Designing a nanobody against a DUF4806 domain-containing protein from Ciona intestinalis

The chemical problem here is a mixed surface: helices and loops put acidic, basic and hydroxyl groups beside a few hydrophobic side chains, and a binder must cover them without burying polar groups unpaired. The target is a DUF4806 domain-containing protein from Ciona intestinalis, possibly just one domain of it. Every structure below, and every gain, loss or tie, is a computational estimate rather than a measurement.

Target sequence: MMTSLHEIVTSQQQMAPEVFMRFSPADTDAGLMKLVKKFKNPGILASHIERQTLSKTITEFMGWFMTDDLVVQYSWTGRSSGGGKSNKIFKDHPLVNILLDVLSQTVLYKYSARPIVAIVIKSFF

Starting nanobody, the first lead: QVQLVESGGGLVQPGGSLRLSCAASGSIFTFNRMGWYRQAPGEQRESVASMYDNGVAFYADSVKGRFTISRDNAKNTVALQMNSLKPEDTAVYYCHAVLVRDDDRYNYWGQGTQVTVSS

A model of the two together, with the target as the first chain:
């Protein structure tokens, strides 16, 4: 469950509970929703995930929340190749709004519009 | 017709190193993600490492610090440098690639290469 108090905490010596909690990326939908509900401080995430490109920043954000095994169960619109088994739909997932909030707290990407972010997320899945 | 071909597997003693390589043919597009899965006898296939075309990589906890993934986007190749190998790393290793086009996701798998870590 909780991922707490590890590499980030020991290197920074910060005492805020949310910053010092260890967490792991979720490998299930239920675990992902628990992570989503815990994040109330996007400024902390912004400084940890911001990279030199929007693409890398979004990829880092996704890796904080989702394992590869969970990611492969989703696509932006729920489609898969050849019209086979449908993937879970990501475009309406609550994590998208959290990502937008976190980006608004970054230096480089604070004005990124939802359609631009969507283009990058689509290529991730 | 996309094909993924792994190489570099084999027998190695504990503490040794191997480098796996995977070459893709049949795609003019750079894959959005390439990576490695492994499967030991009697176990489920598990993700080992992956890398997106933007260079961001992810690793299973069991291999962090020992394995390093790299890729060449122009050649559509991916490699896995495996150091400090343990008997627990014994498995068939599969190359995996993902291509996303027009909201469709295409998954491709290699045939697998055996890695055996034994004294």

Numbering is sequential along each chain, and all mutations are in the nanobody.

1. D102Y and R105K both change CDR3. D102 has no stable contact, while R105 hydrogen bonds to the backbone of target V72, Y74 and S81 and rests against V72 and F125. The pair is predicted to be advantageous and becomes the current lead. K105 keeps those bonds and adds one to the target's F125 backbone, Y102 grazes target K122, and nanobody Y52 gains a bond to the target's F124 backbone. Lysine's compact charged tip may suit this cluster of carbonyls, though the credit cannot be split.

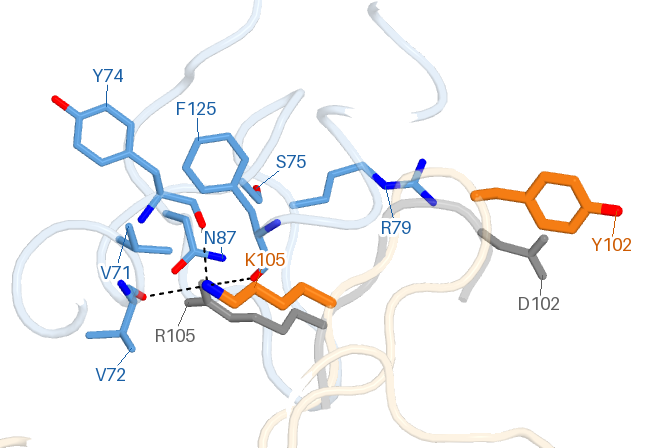
R105K and D102Y with target V72, Y74, S75 and F125, showing old side chains in gray, new ones in orange and target residues in blue. Each close-up shows one of several predicted models, with close polar atoms joined by dashes; only those that persist from model to model count as bonds in the text.

2. S50R replaces a CDR2 serine bonded to target D68, and K105L replaces the lysine among the backbone carbonyls. The mutant comes out far behind in the prediction, with no reliable binding mode. Leucine's side chain cannot donate hydrogen bonds and arginine may overfill the serine's space, so either could be responsible.

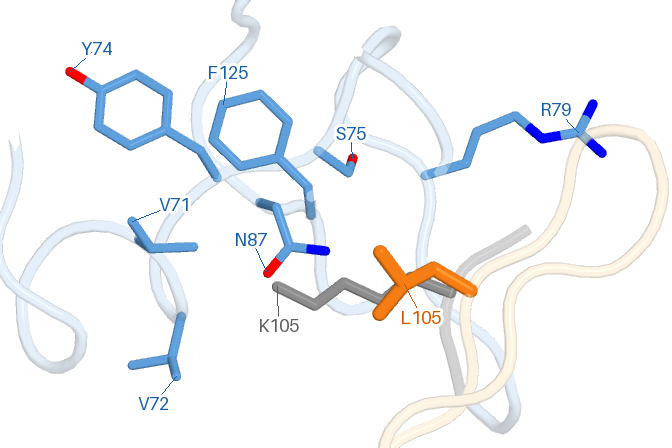
K105L, laid onto the lead's pose, with target V72, Y74 and F125.

3. F58Y adds a hydroxyl to a CDR2 ring lying against target T59 and G63. It is predicted to be damaging. Y58 bonds to the backbone of target T59 and E60, but nanobody Y52 loses its bond to target F124 and nanobody D103 leaves target T77. The hydroxyl may gain its partners by shifting the rest of the interface.

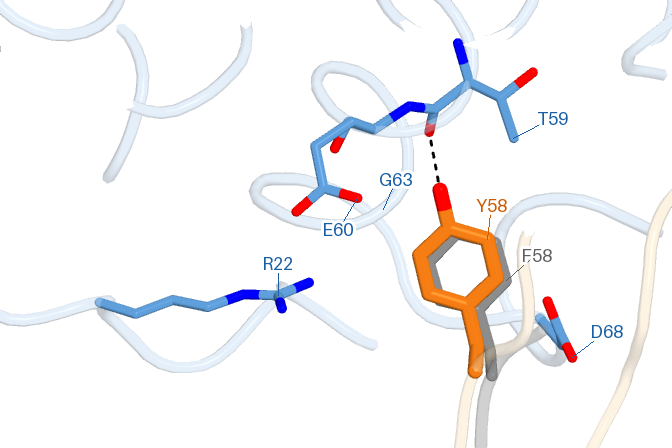
F58Y with target T59, E60 and G63.

4. Y52F and Y106S alter two tyrosines. Y52, in CDR2, lies against target T59 and F124 and bonds to the F124 backbone; Y106, in CDR3, touches target S81. The prediction puts this mutant far behind and yields no trustworthy complex. Losing a hydroxyl at one position or a ring at the other could explain it.

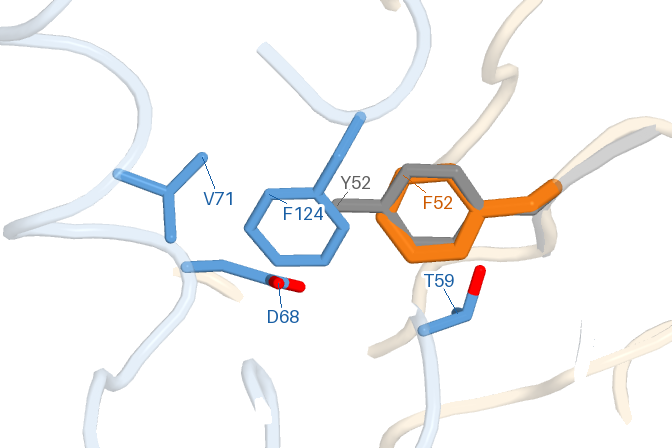
Y52F, laid onto the lead's pose, with target T59, D68 and F124.

5. Y52R swaps that same tyrosine, with its contacts to target T59 and F124, for a flexible cation. This comes out ahead in the prediction and is the new lead. R52 keeps both contacts with F124 and forms a salt bridge to target D68, a plausible source of the gain. Nanobody R33 moves its backbone bond from target F124 to F125, framework S47 switches from target D68 to D69, and nanobody N32 releases target S123.

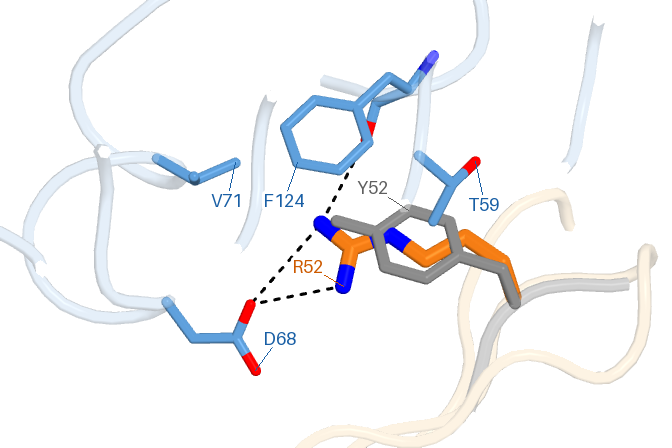
Y52R with target T59, D68 and F124.

6. D104I and Y106M make CDR3 more aliphatic. D104 has a salt bridge to target R79 and a hydrogen bond to S81, which Y106 also touches. The pair is predicted to be tolerated, but the lead stays. I104 rests on target R79 and S80, and M106 only brushes S81. New hydrogen bonds from the CDR3 backbone to target T77 and R79 may offset the lost salt bridge and the bonds lost at target D68 and D69.

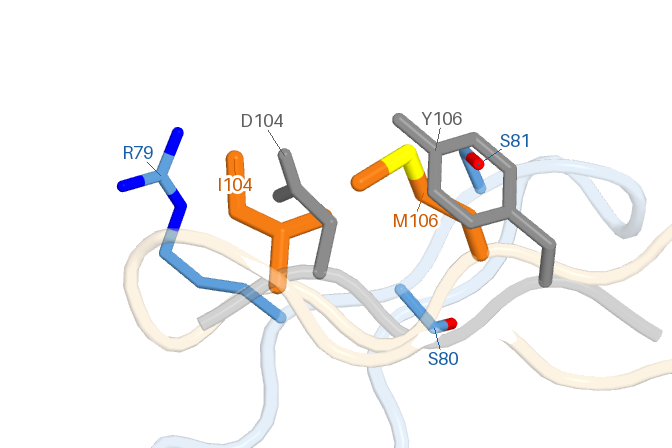
D104I and Y106M with target R79, S80 and S81.

7. R52L replaces the arginine that pairs with target D68 and contacts F124. It is predicted to be severely damaging, and no convincing pose emerges. Leucine cannot make either polar interaction, but its shape could matter as much as the missing charge.

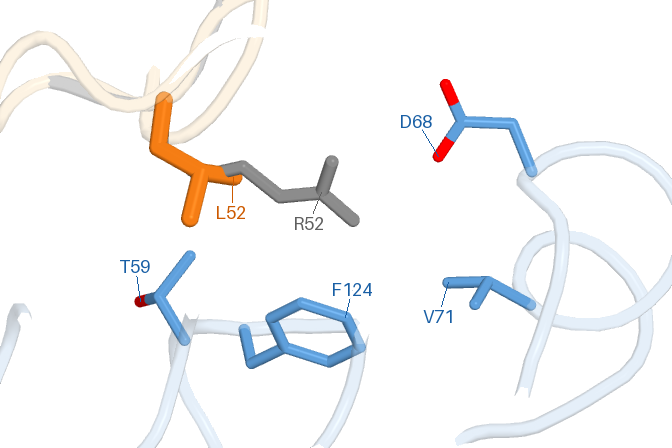
R52L, laid onto the lead's pose, with target T59, D68 and F124.

8. N54G and D104S trim two polar residues. N54, in CDR2, bonds to target S55 and T59 and leans on K56; D104 engages target R79 and S81. The mutant falls far behind in the prediction, without a dependable pose. Since mutant 6 tolerates losing the aspartate, the missing N54 amide is the stronger suspect, though it is not isolated.

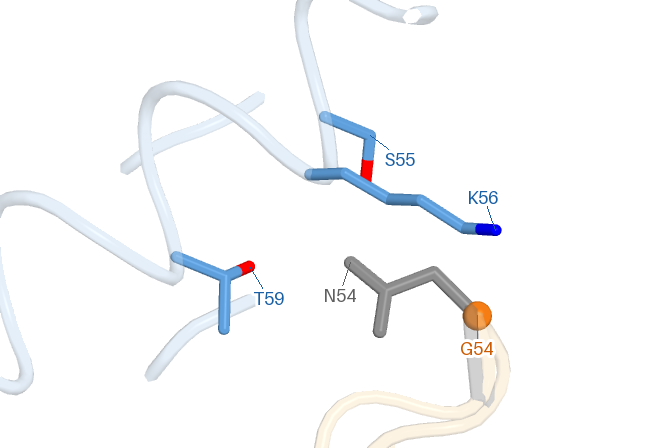
N54G, laid onto the lead's pose, with target S55, K56 and T59.

9. Y102M changes the CDR3 tyrosine that only grazes target K122. The prediction has it coming out behind. M102 just reaches target R79, while nanobody S47 loses target D69 and nanobody F58 trades target T59 for D68. Direct contacts explain little here; the tyrosine may help shape the loop.

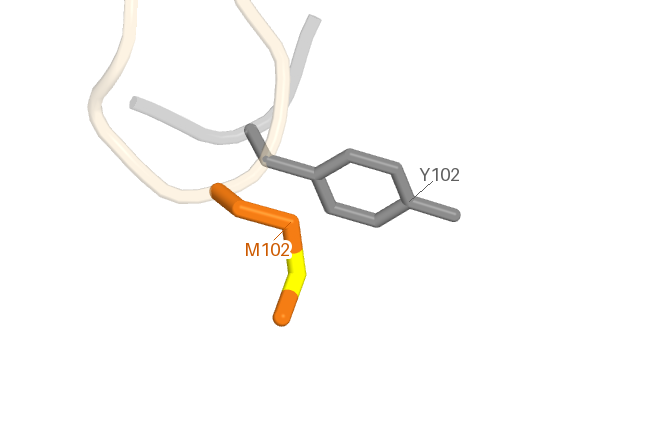
Close-up of Y102M, with no target residue near enough to draw.

10. I28S changes a CDR1 residue with no lasting target contact, and R52V removes the arginine engaging target D68 and F124. Together they are predicted to be advantageous, giving a new lead. S28 stays clear of the target and V52 sits against target T59. Nanobody R33 returns from target F125 to F124, and nanobody N32 regains the S123 backbone. Position 52 evidently need not be charged. Valine may leave room for R33 where the longer leucine does not, but I28S could also contribute.

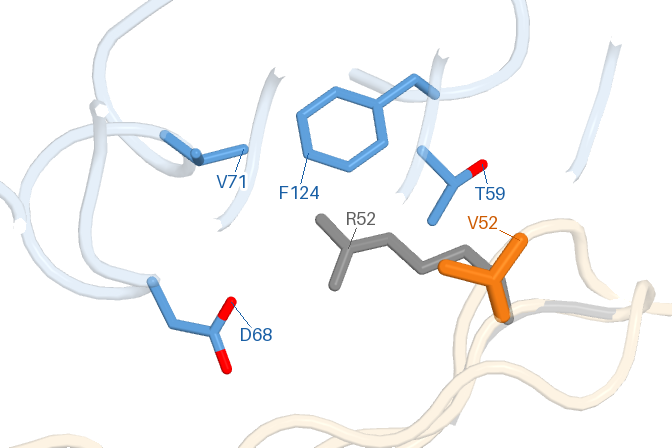
R52V with target T59, D68 and F124.

11. V52F enlarges the valine touching target T59, and K105R restores arginine where lysine bonds to the backbone of target V72, Y74 and F125. This mutant lands far behind in the prediction. F52 reaches target F124 as nanobody R33 loses it, and R105 lacks the bonds to Y74 and F125. The ring may displace R33, although the weakened carbonyl network is just as plausible a cause.

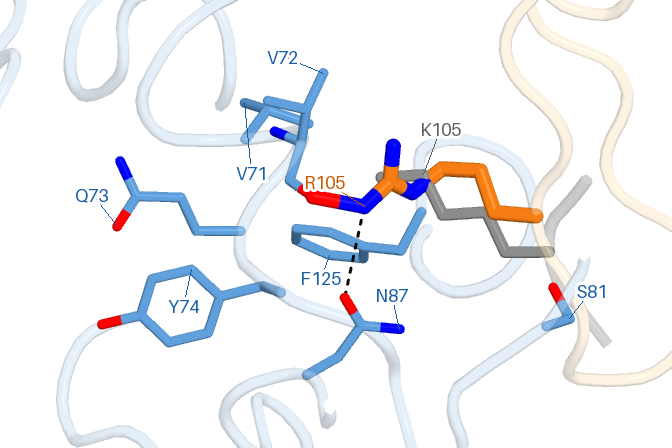
K105R with target V72, Y74, S81 and F125.

12. N54A removes the amide bonded to target S55 and T59, while N107K changes a CDR3 residue that brushes target V72. The pair is predicted to be highly damaging, leaving no credible docked structure. Echoing mutant 8, this suggests that N54's hydrogen bonds matter, though the added lysine may also interfere.

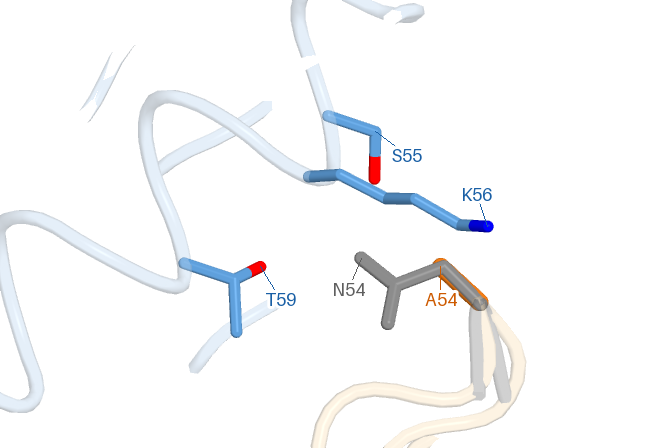
N54A, laid onto the lead's pose, with target S55, K56 and T59.

13. F31P changes a CDR1 residue with no persistent target contact, and K105R again replaces the lysine at the carbonyl cluster. The predicted result is far behind the lead. P31 makes no stable contact either, and R105 bonds to target V72 and Y74 but not to F125 or S81. Arginine may fit less well, or proline may distort CDR1.

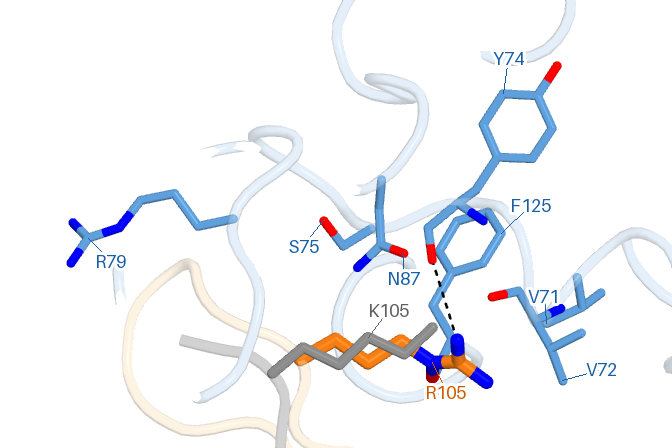
K105R with target V72, Y74, S75 and F125.

14. R33S shortens the CDR1 arginine that forms a salt bridge to target D68, lies against F124 and bonds to its backbone; Y106Q replaces the ring touching target S81. These mutations are predicted to be very damaging, and the binding mode becomes uncertain. Serine probably cannot span D68 and F124, and mutant 6 tolerates another change at 106, so R33S is the likelier cause.

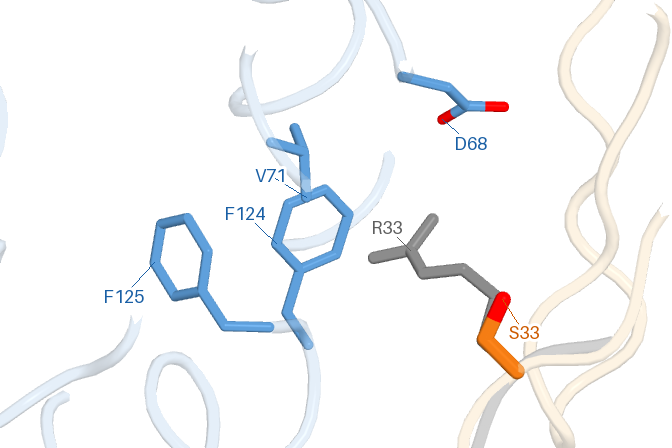
R33S, laid onto the lead's pose, with target D68, F124 and F125.

15. D104N neutralizes the aspartate paired with target R79, and K105R replaces its neighbor, the lysine bonded to target V72, Y74 and F125. The mutant comes out far behind in the prediction, with no well-defined complex. Arginine at 105 is again a suspect, perhaps compounded by the lost salt bridge.

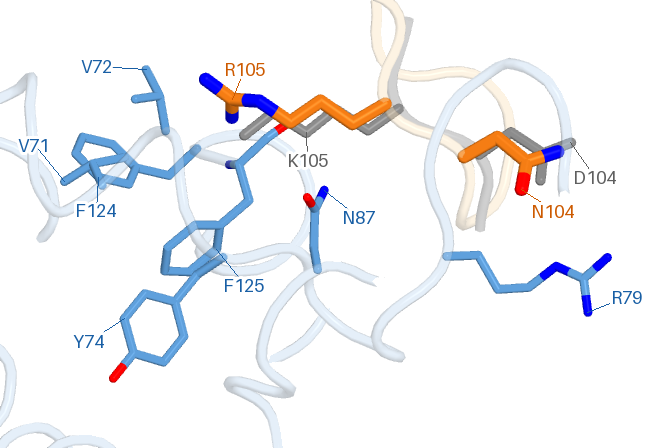
K105R and D104N with target V72, Y74, R79 and F125.

The best design is mutant 10, which carries I28S, Y52V, D102Y and R105K relative to the start. It is predicted to be far ahead of the starting nanobody, with a confidently modelled interface.

Final sequence: QVQLVESGGGLVQPGGSLRLSCAASGSSFTFNRMGWYRQAPGEQRESVASMVDNGVAFYADSVKGRFTISRDNAKNTVALQMNSLKPEDTAVYYCHAVLVRYDDKYNYWGQGTQVTVSS

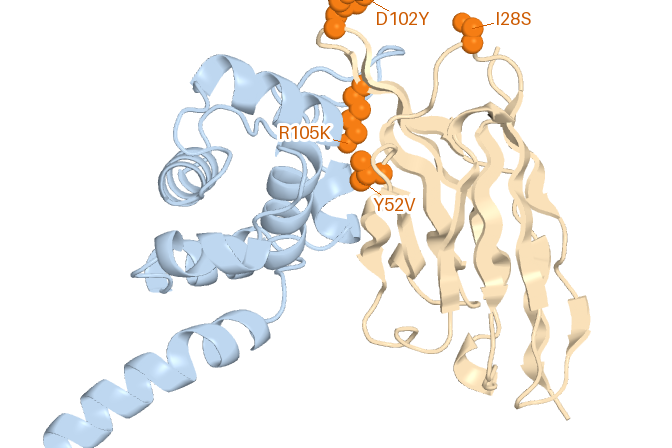
The final complex, with the target in pale blue, the nanobody in pale orange and side chains that differ from the start as orange spheres.

For this target, the predictions favor well-placed hydrogen bond donors, many directed at its backbone. On the nanobody, that means lysine at 105 for the carbonyls of target V72, Y74 and F125, arginine at 33 for target D68 and F124, and asparagine at 54 for target S55 and T59, although each is tested only in paired mutations. Nanobody V52, V56 and F58 cover the helix around target T59, S47 and S50 bond to target D69 and D68, and D103 and D104 pair with target K122 and R79. Position 104 has some latitude, accepting isoleucine alongside methionine at 106.

The predictions also favor valine at 52, at least together with serine at 28, and arginine there over tyrosine. They argue against leucine at 52, tyrosine at 58 and methionine at 102, each unfavorable on its own. With less certainty, they discourage phenylalanine at 52, shortening R33 or N54, and replacing K105 with arginine or leucine.